# Shaping a minibinder against the strands of NodN

The target was nodulation protein NodN, a bacterial protein. The site lay across several of its strands and the loops beside them, where nonpolar side chains sat among arginines and lysines.

Target sequence: MTTPSITKLLTWKKNKEWTSKWFQVDQELINSFAKVTHDNQYIHIDPNKAKDTEYGTTIAHGFLTMSLLSAMYYDAIPQIEGLKMGINIGFDRLRFLAPVKSTDKIRGVFKLSKITEKSPDVIKLTWSTKVEIEGNAKPALLAIWIERQYF

The binder was an 88-residue miniprotein that met this surface with its third and fourth helices and a loop.

Starting binder sequence: PLVSKEFWKDPIGRRARRIMEAALAAGVDPSDDGDDPEYAGLRREIDELVDDLLDVVADDPALSDDAFRLFEFLQSANQADVADLLNE

A model of the two together, with the target as the first chain:
């Protein structure tokens, strides 16, 4: 028996790609992430030293880019009626590709690749996930992202 | 078509075709994460192909778009999808 939520998700899986707005990455954001994670490598927090690297400026932590996926997801993906809770389960694959500079804008691109009904009220979703960098053909991140939704 | 003829001629494209033919013959969906020991070798080949496609996306500008499209295909593909792709 197919619920209305699963029926809508099946239409999403077939032909739908969701794209978030652009999110500005700046030094203040990077510094805040460095502080809370205790990752204060100079390539992230020291513009004077970072300008002498191949990047020419500071870059975001790969994990900062990954952590912003939640914000990109909620901006891009419509809320499903009746959803009580969504829980991040993890990733089957995650690759950090292009560096995100402290002046870059990034956005999330999501395609629903798999739907697994665990019980009448619980659905596992698998998302093909890409983080694009404005003006760069190479993405910052590619992932297979897994969540569980409770209705 | 999902990917270019140039992709299919590349070693990774030929390998992908062989793996998909094996999946079709075995009745295994590329997207399925089943645990049947009889097909563990094939599932490992599919997983390795997925990983290598991601490396092509990262490293090979000429094949990057094709590799990404096939990567996405493999995440959701069932038997019918594979049969359609192989008949393009």
């Amino acid at each position: 028996m197919t619920t209305p939520s699963i029926t809508k998700l099946l239409t999403w899986k077939k032909n739908k790609e969701w794209t978030s707005k652009w999110f500005q990455v700046d030094q203040e954001l990077i510094n805040s992430f460095a502080k809370v994670t205790h990752d204060n490598q100079y390539i992230h927090i020291d513009p004077n030293k970072a300008k002498d690297t191949e990047y020419g400026t500071t870059i975001a932590h790969g994990f900062l880019t990954m952590s912003l996926l939640s914000a990109m997801y909620y901006d891009a993906i419509p809320q499903i009626e009746g959803l009580k809770m969504g829980i991040n389960i993890g990733f089957d694959r995650l690759r950090f590709l292009a560096p995100v500079k402290s002046t870059d804008k990034i956005r999330g691109v999501f395609k629903l690749s798999k739907i697994t009904e665990k019980s009448p009220d619980v659905i596992k979703l698998t998302w093909s996930t890409k983080v694009e960098i404005e003006g760069n053909a190479k993405p910052a991140l590619l992932a297979i992202w897994i969540e569980r939704q409770y209705f | 078509p999902l990917v270019s003829k140039e992709f299919w001629k590349d070693p990774i494209g030929r390998r992908a075709r062989r793996i998909m033919e094996a999946a079709l013959a075995a009745g295994v969906d590329p997207s399925d994460d089943g645990d049947d020991p009889e097909y563990a070798g094939l599932r490992r080949e599919i997983d390795e192909l997925v990983d290598d496609l991601l490396d092509v996306v990262a490293d090979d500008p000429a094949l990057s778009d094709d590799a990404f499209r096939l990567f996405e295909f493999l995440q959701s593909a069932n038997q019918a999808d594979v049969a359609d792709l192989l008949n393009e």

Each variant was made from the best design so far, called the working design, and ranked against it. All structures and shifts in binding described here were predicted by computation, and none was checked by measurement.

## Helices 3 and 4 beside the target's loops

The first variant changed S to M at position 64, in helix 4, and was expected to strengthen the complex. The serine had made no lasting contact with the target, whereas the methionine lay against target loop residues A137 and K138. Its longer, flexible side chain probably reached a surface that serine could not. M64 entered the working design.

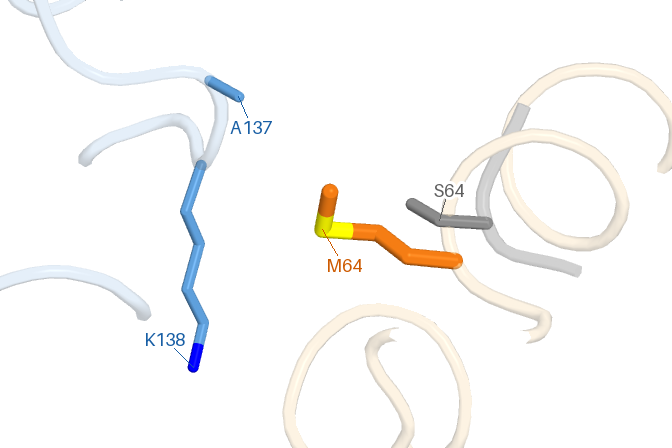
S to M at binder position 64 beside target A137 and K138, with the old side chain in gray, the new one in orange and target residues in blue. Throughout, dashed lines are the polar contacts of just the one model drawn; the text follows the consensus of the predictions, so the two can differ.

Changing A to L at position 58, in helix 3, was a predicted setback. The backbone hydrogen bond to target K138 survived, and the leucine added contact with target L97. Elsewhere, however, binder D55 lost its salt bridge to target R95, and binder M64 came away from target A137. Fitting in the branched side chain may have cost more than it returned, so A58 stayed.

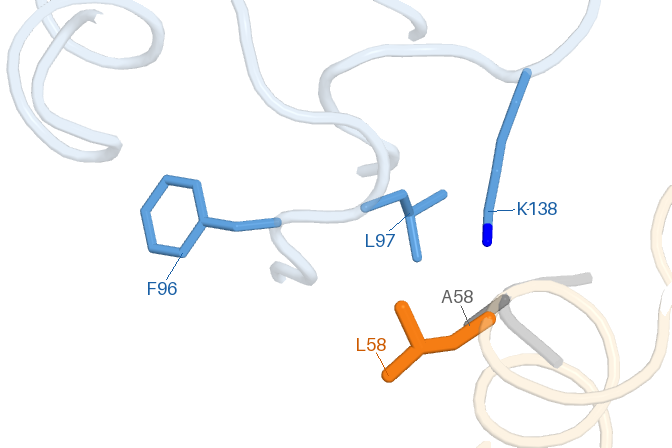
A to L at binder position 58, with target F96, L97 and K138.

Given F to E at position 68, in helix 4, the variant was expected to surpass the working design. The phenylalanine had rested against target K130 and L142. Glutamate kept both contacts and added a salt bridge to K130. It seems to have suited this mixed patch, offering carbon atoms for packing and a negative tip for the lysine. E68 was carried forward.

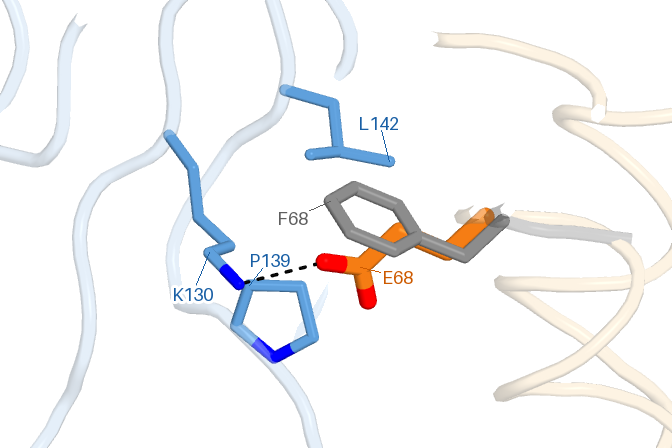
F to E at binder position 68, with target K130, P139 and L142.

## The binder's loop and helix 5

With S to W at position 31 and D to Q at position 81, predicted binding weakened. In the binder's loop, S31 had made a backbone hydrogen bond to target K114, which the tryptophan only grazed. Position 81, in helix 5, had no settled contact before or after, while binder Q75 gained contact with target S128. The lost hydrogen bond is a plausible cause, but the changes were not tested separately. Neither was kept.

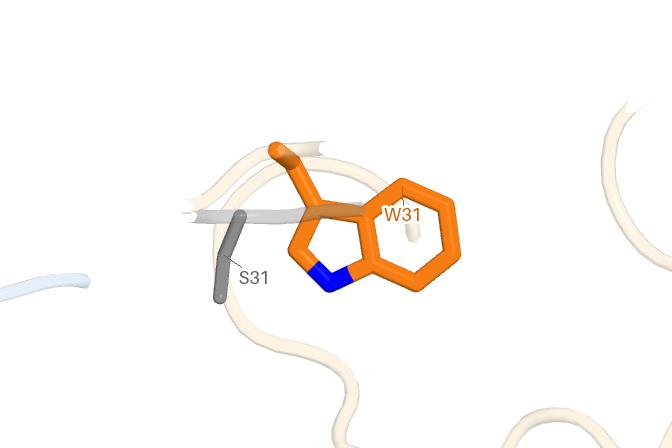
S to W at binder position 31, with no target residue near enough to be drawn.

## Across the target's strands

The binder bearing V to M at position 50, in helix 3, outperformed the working design in the prediction. Both side chains leaned on target R93, and the differences lay elsewhere. Binder V57 gained contact with target L97, binder F71 reached target R93, and binder Q75 formed a hydrogen bond to target S128. Meanwhile, binder D51 lost a backbone hydrogen bond to target R95, and binder L54 left target R93. The interface appears to have resettled, though no single contact explains the gain. M50 was kept.

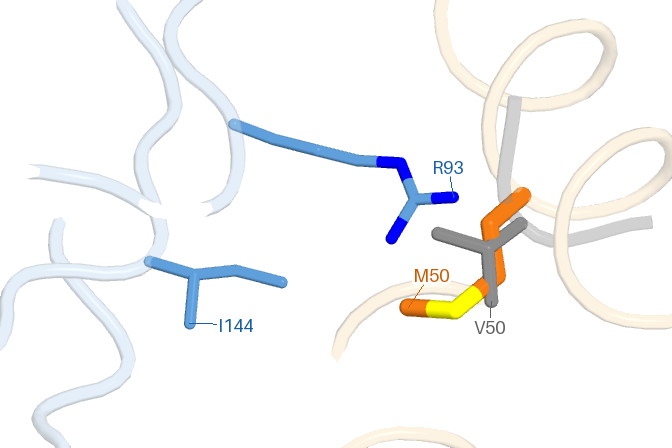
V to M at binder position 50, with target R93 and I144.

The next variant paired D to S at position 47 with E to F at position 72, and was expected to form a stronger complex. In helix 3, the serine kept the backbone hydrogen bond to target R93 and replaced the aspartate's salt bridge with a hydrogen bond. In helix 4, E72 had sat near target E17, another negative charge, whereas F72 settled against target S128, L142 and I144. Binder E68 gained packing against target K130, while binder F71 lost contact with target L142 and binder Q75 with target S128.

Trading charge repulsion for nonpolar contact is an appealing explanation, but the credit belongs to the pair. Both S47 and F72 joined the working design.

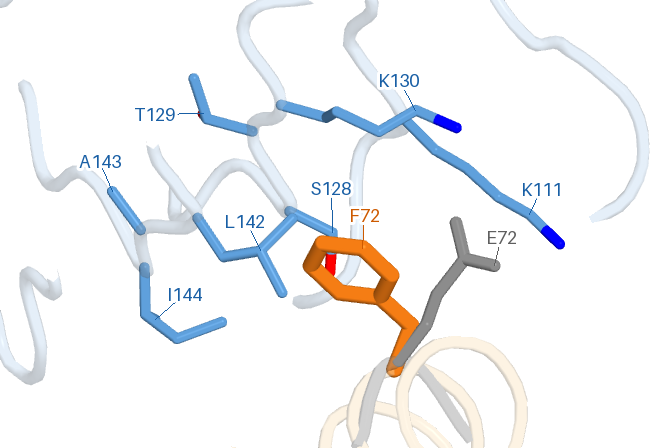
E to F at binder position 72, with target residues including S128, L142 and I144.

Changing Q to N at position 75, in helix 4, was computed to be roughly neutral. The shorter amide still touched target I144 and added a hydrogen bond to target S113. Such a bond may bring little net gain, because polar groups give up bonds to water to make it. The working design retained Q75.

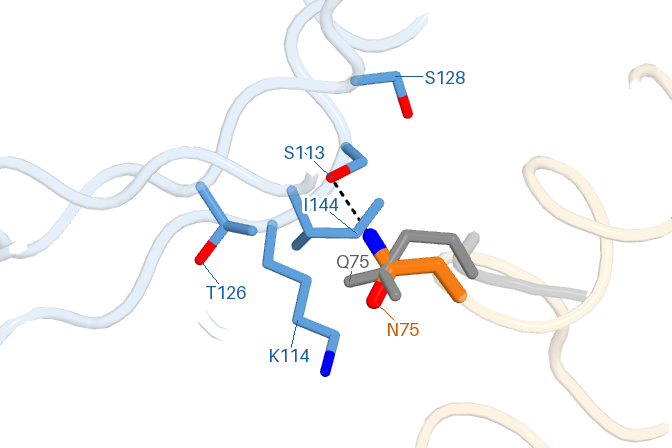
Q to N at binder position 75, with target residues including S113 and I144.

Given D to L at position 33 and L to F at position 54, the variant was expected to fall short of the working design. The loop residue D33 had formed a salt bridge with target K114, and leucine found no stable partner in its place. In helix 3, F54 kept the contacts of L54 with target R95 and L142 and added target R93. This variant alone could not show whether the missing charge or the larger ring was responsible. Both changes were dropped.

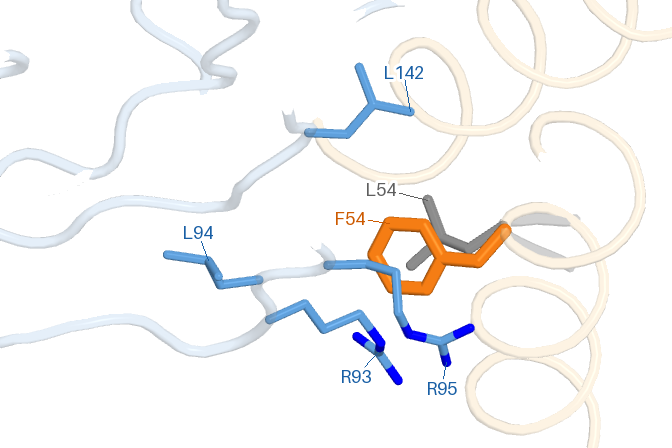
L to F at binder position 54, with target R93, L94, R95 and L142.

With E to Y at position 68 and F to H at position 72, modelled binding weakened sharply. The tyrosine still lay against target K130 and L142 but could not form the salt bridge. The histidine touched target K111, S113 and S128, with a hydrogen bond to S128, but gave up the phenylalanine's contacts with target L142 and I144. Losing a charge pair and nonpolar packing together probably accounts for the large drop, in unknown shares. E68 and F72 stayed.

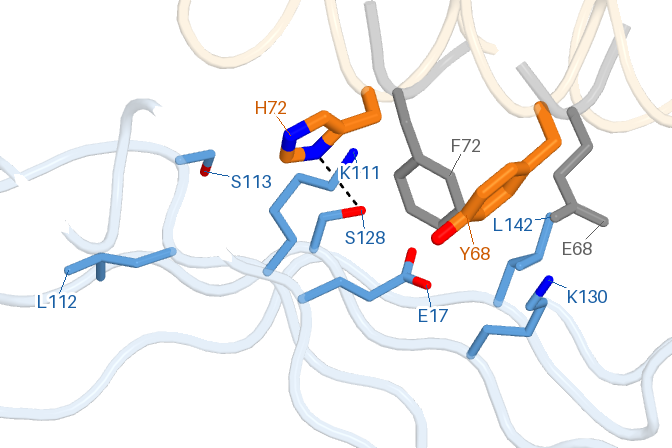
E to Y at binder position 68 and F to H at position 72, with target residues including K111, S113, S128, K130 and L142.

The binder bearing D to S at position 55 and F to Y at position 72 was predicted to underperform the working design. In helix 3, the salt bridge from D55 to target R95 became a hydrogen bond from serine. The tyrosine preserved the ring's contacts with target S128, L142 and I144 and added a hydrogen bond to the backbone of target T129. The loss could reflect weaker attraction to the arginine, the cost of burying a hydroxyl, or both. The pair was set aside.

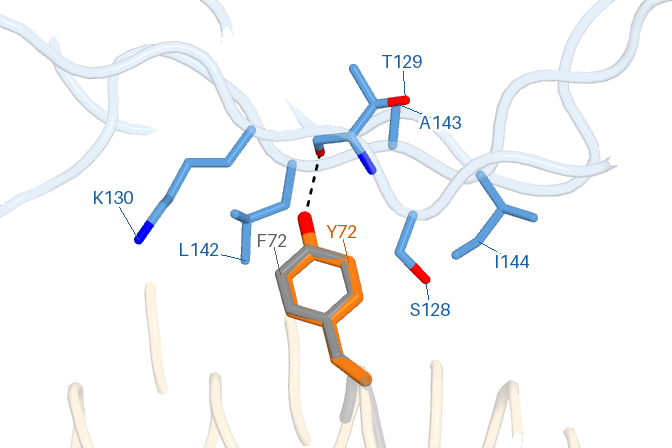
F to Y at binder position 72, with target residues including S128, T129, L142 and I144.

Changing A to E at position 58 was expected to leave the strength of the complex about the same. Glutamate kept the backbone hydrogen bond to target K138, touched target L97 and formed a salt bridge with target R95. That arginine already had a partner in binder D55, which may have limited the benefit. Since glutamate was tolerated, size alone seems not to explain the earlier leucine result. A58 remained.

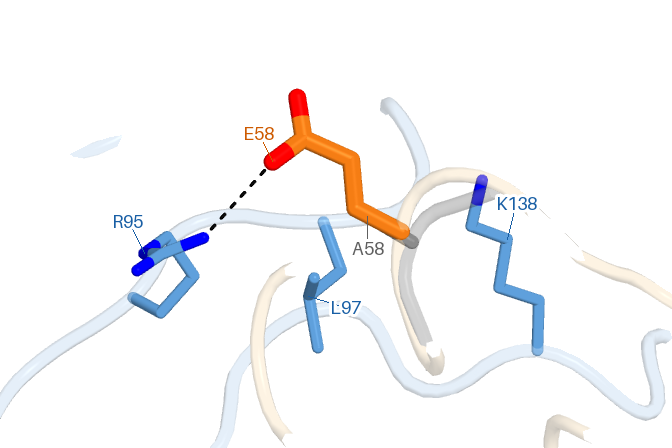
A to E at binder position 58, with target R95, L97 and K138.

The change of F to W at position 71, in helix 4, came out as a computed setback. The phenylalanine had spanned target R93 and I144, whereas the tryptophan lay against target L142, A143 and I144. Its binder neighbour F72 lost target I144 and picked up target K130. The bigger ring may have crowded that neighbour, a reason to look beyond a new residue's own contacts. F71 was retained.

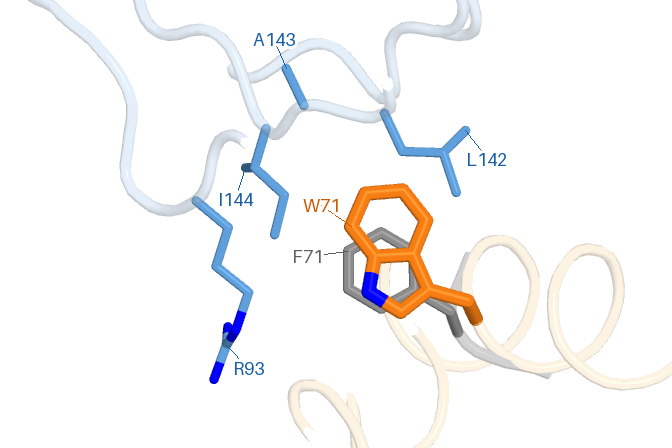
F to W at binder position 71, with target R93, L142, A143 and I144.

## Helix 3 over target L142

Given L to F at position 54 on its own, the variant was expected to bind less well than the working design. Again the ring added target R93 to the leucine's contacts with target R95 and L142. Those contacts do not explain the loss, though a rigid ring may fit this spot less comfortably. This change could have been enough to account for the earlier paired result, leaving the cost of leucine at position 33 unknown. L54 stayed.

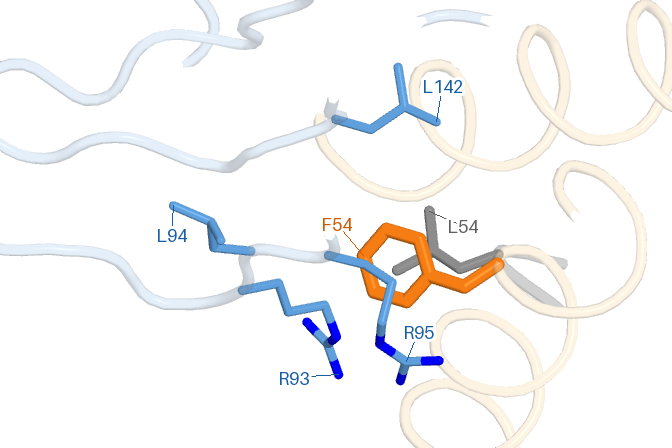
L to F at binder position 54 as a single change, with target R93, L94, R95 and L142.

With L to E at position 54, predicted binding fell steeply. The glutamate formed salt bridges with target R93 and R95 and still lay along R95, but the leucine's contact with target L142 was gone. Together with the phenylalanine result, this suggests that the position needed a nonpolar side chain of about leucine's shape, even with positive charges close by. The change was discarded.

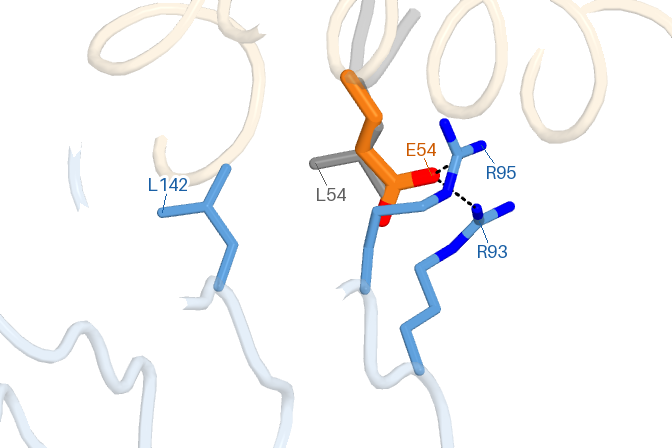
L to E at binder position 54, with target R93, R95 and L142.

The binder bearing V to D at position 57 was modelled to perform far worse than the working design. The valine had nestled among target L97, P139 and L142, while the aspartate merely brushed target K138. Binder A58 lost its backbone hydrogen bond to that lysine, and binder M64 and E68 lost packing against target A137 and K130, respectively. A new salt bridge from binder D51 to target R95 and contact between binder L54 and target R93 did not compensate. A charge was probably too costly to bury in this nonpolar patch, and V57 was kept.

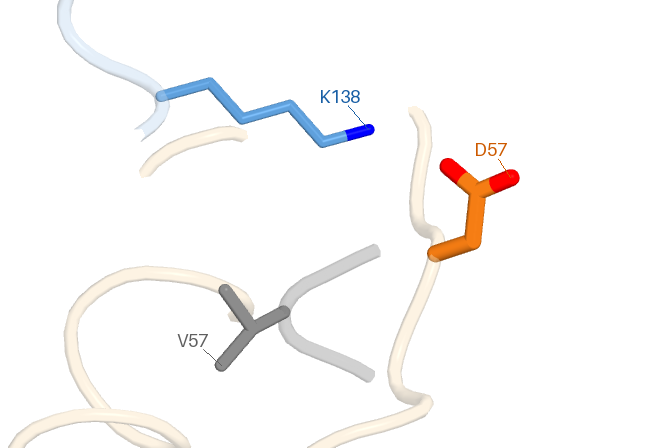
V to D at binder position 57, with the old binder laid onto the new pose and target K138 drawn.

## Around target D92 and K114

Combining Q to Y at position 75 with Q to L at position 79 was expected to weaken the complex. The tyrosine kept the glutamine's contact with target I144 and also reached target D92. Position 79, in helix 5, made no persistent contact in either form. The contacts offer no clear reason for the decline, and neither change was carried forward.

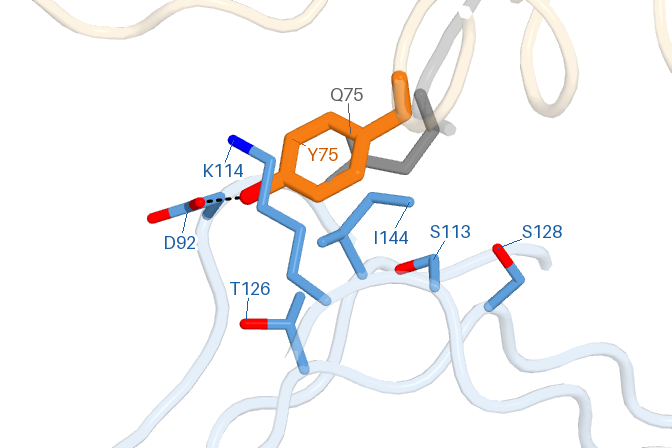
Q to Y at binder position 75, with target residues including D92 and I144.

Changing D to E at position 33 was predicted to be about neutral. The longer acid preserved the salt bridge to target K114 but also came near the negative charge of target D92. It apparently did the same job with no net advantage, so D33 stayed.

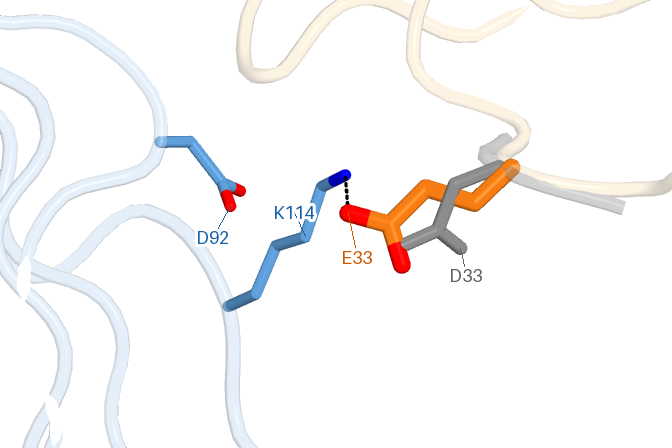
D to E at binder position 33, with target D92 and K114.

## The whole interface

The best design overall carried S47, M50, M64, E68 and F72. It was predicted to bind far better than the starting design, and its interface was modelled with confidence.

Final binder sequence: PLVSKEFWKDPIGRRARRIMEAALAAGVDPSDDGDDPEYAGLRREISELMDDLLDVVADDPALMDDAERLFFFLQSANQADVADLLNE

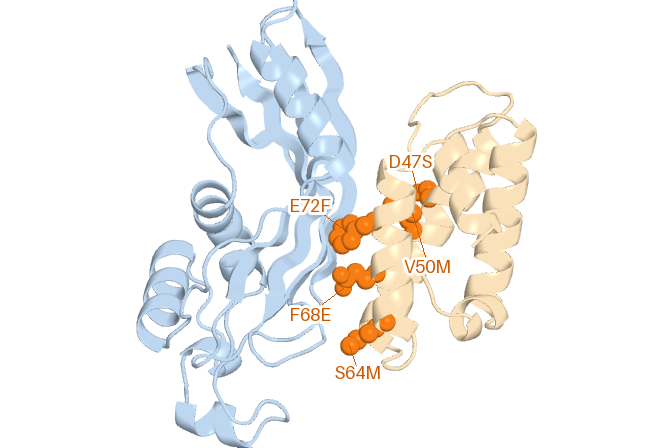
The final complex, with the target in pale blue, the binder in pale orange and the side chains that differ from the start as orange spheres.

The predictions favored a nonpolar centre over target L97, P139, L142 and I144. On the binder, that meant compact aliphatic side chains at L54 and V57 and plain aromatic rings at F71 and F72, although position 72 was only ever changed alongside another. Methionine was preferred to valine at position 50, against target R93, and to serine at position 64, against the target's loop.

Around that centre, the favored design met positive charges with acids: binder D33 with target K114, binder D51 with target R93, binder D55 with target R95, and binder E68 with target K130. Of these, E68 had the clearest support. Serine served at position 47, hydrogen bonding to target R93.

The predictions argued against acids at binder positions 54 and 57, bulkier aromatic replacements at 54 and 71, and leucine at 58. They favored keeping the nonpolar centre intact and adding salt bridges only where the existing packing survived.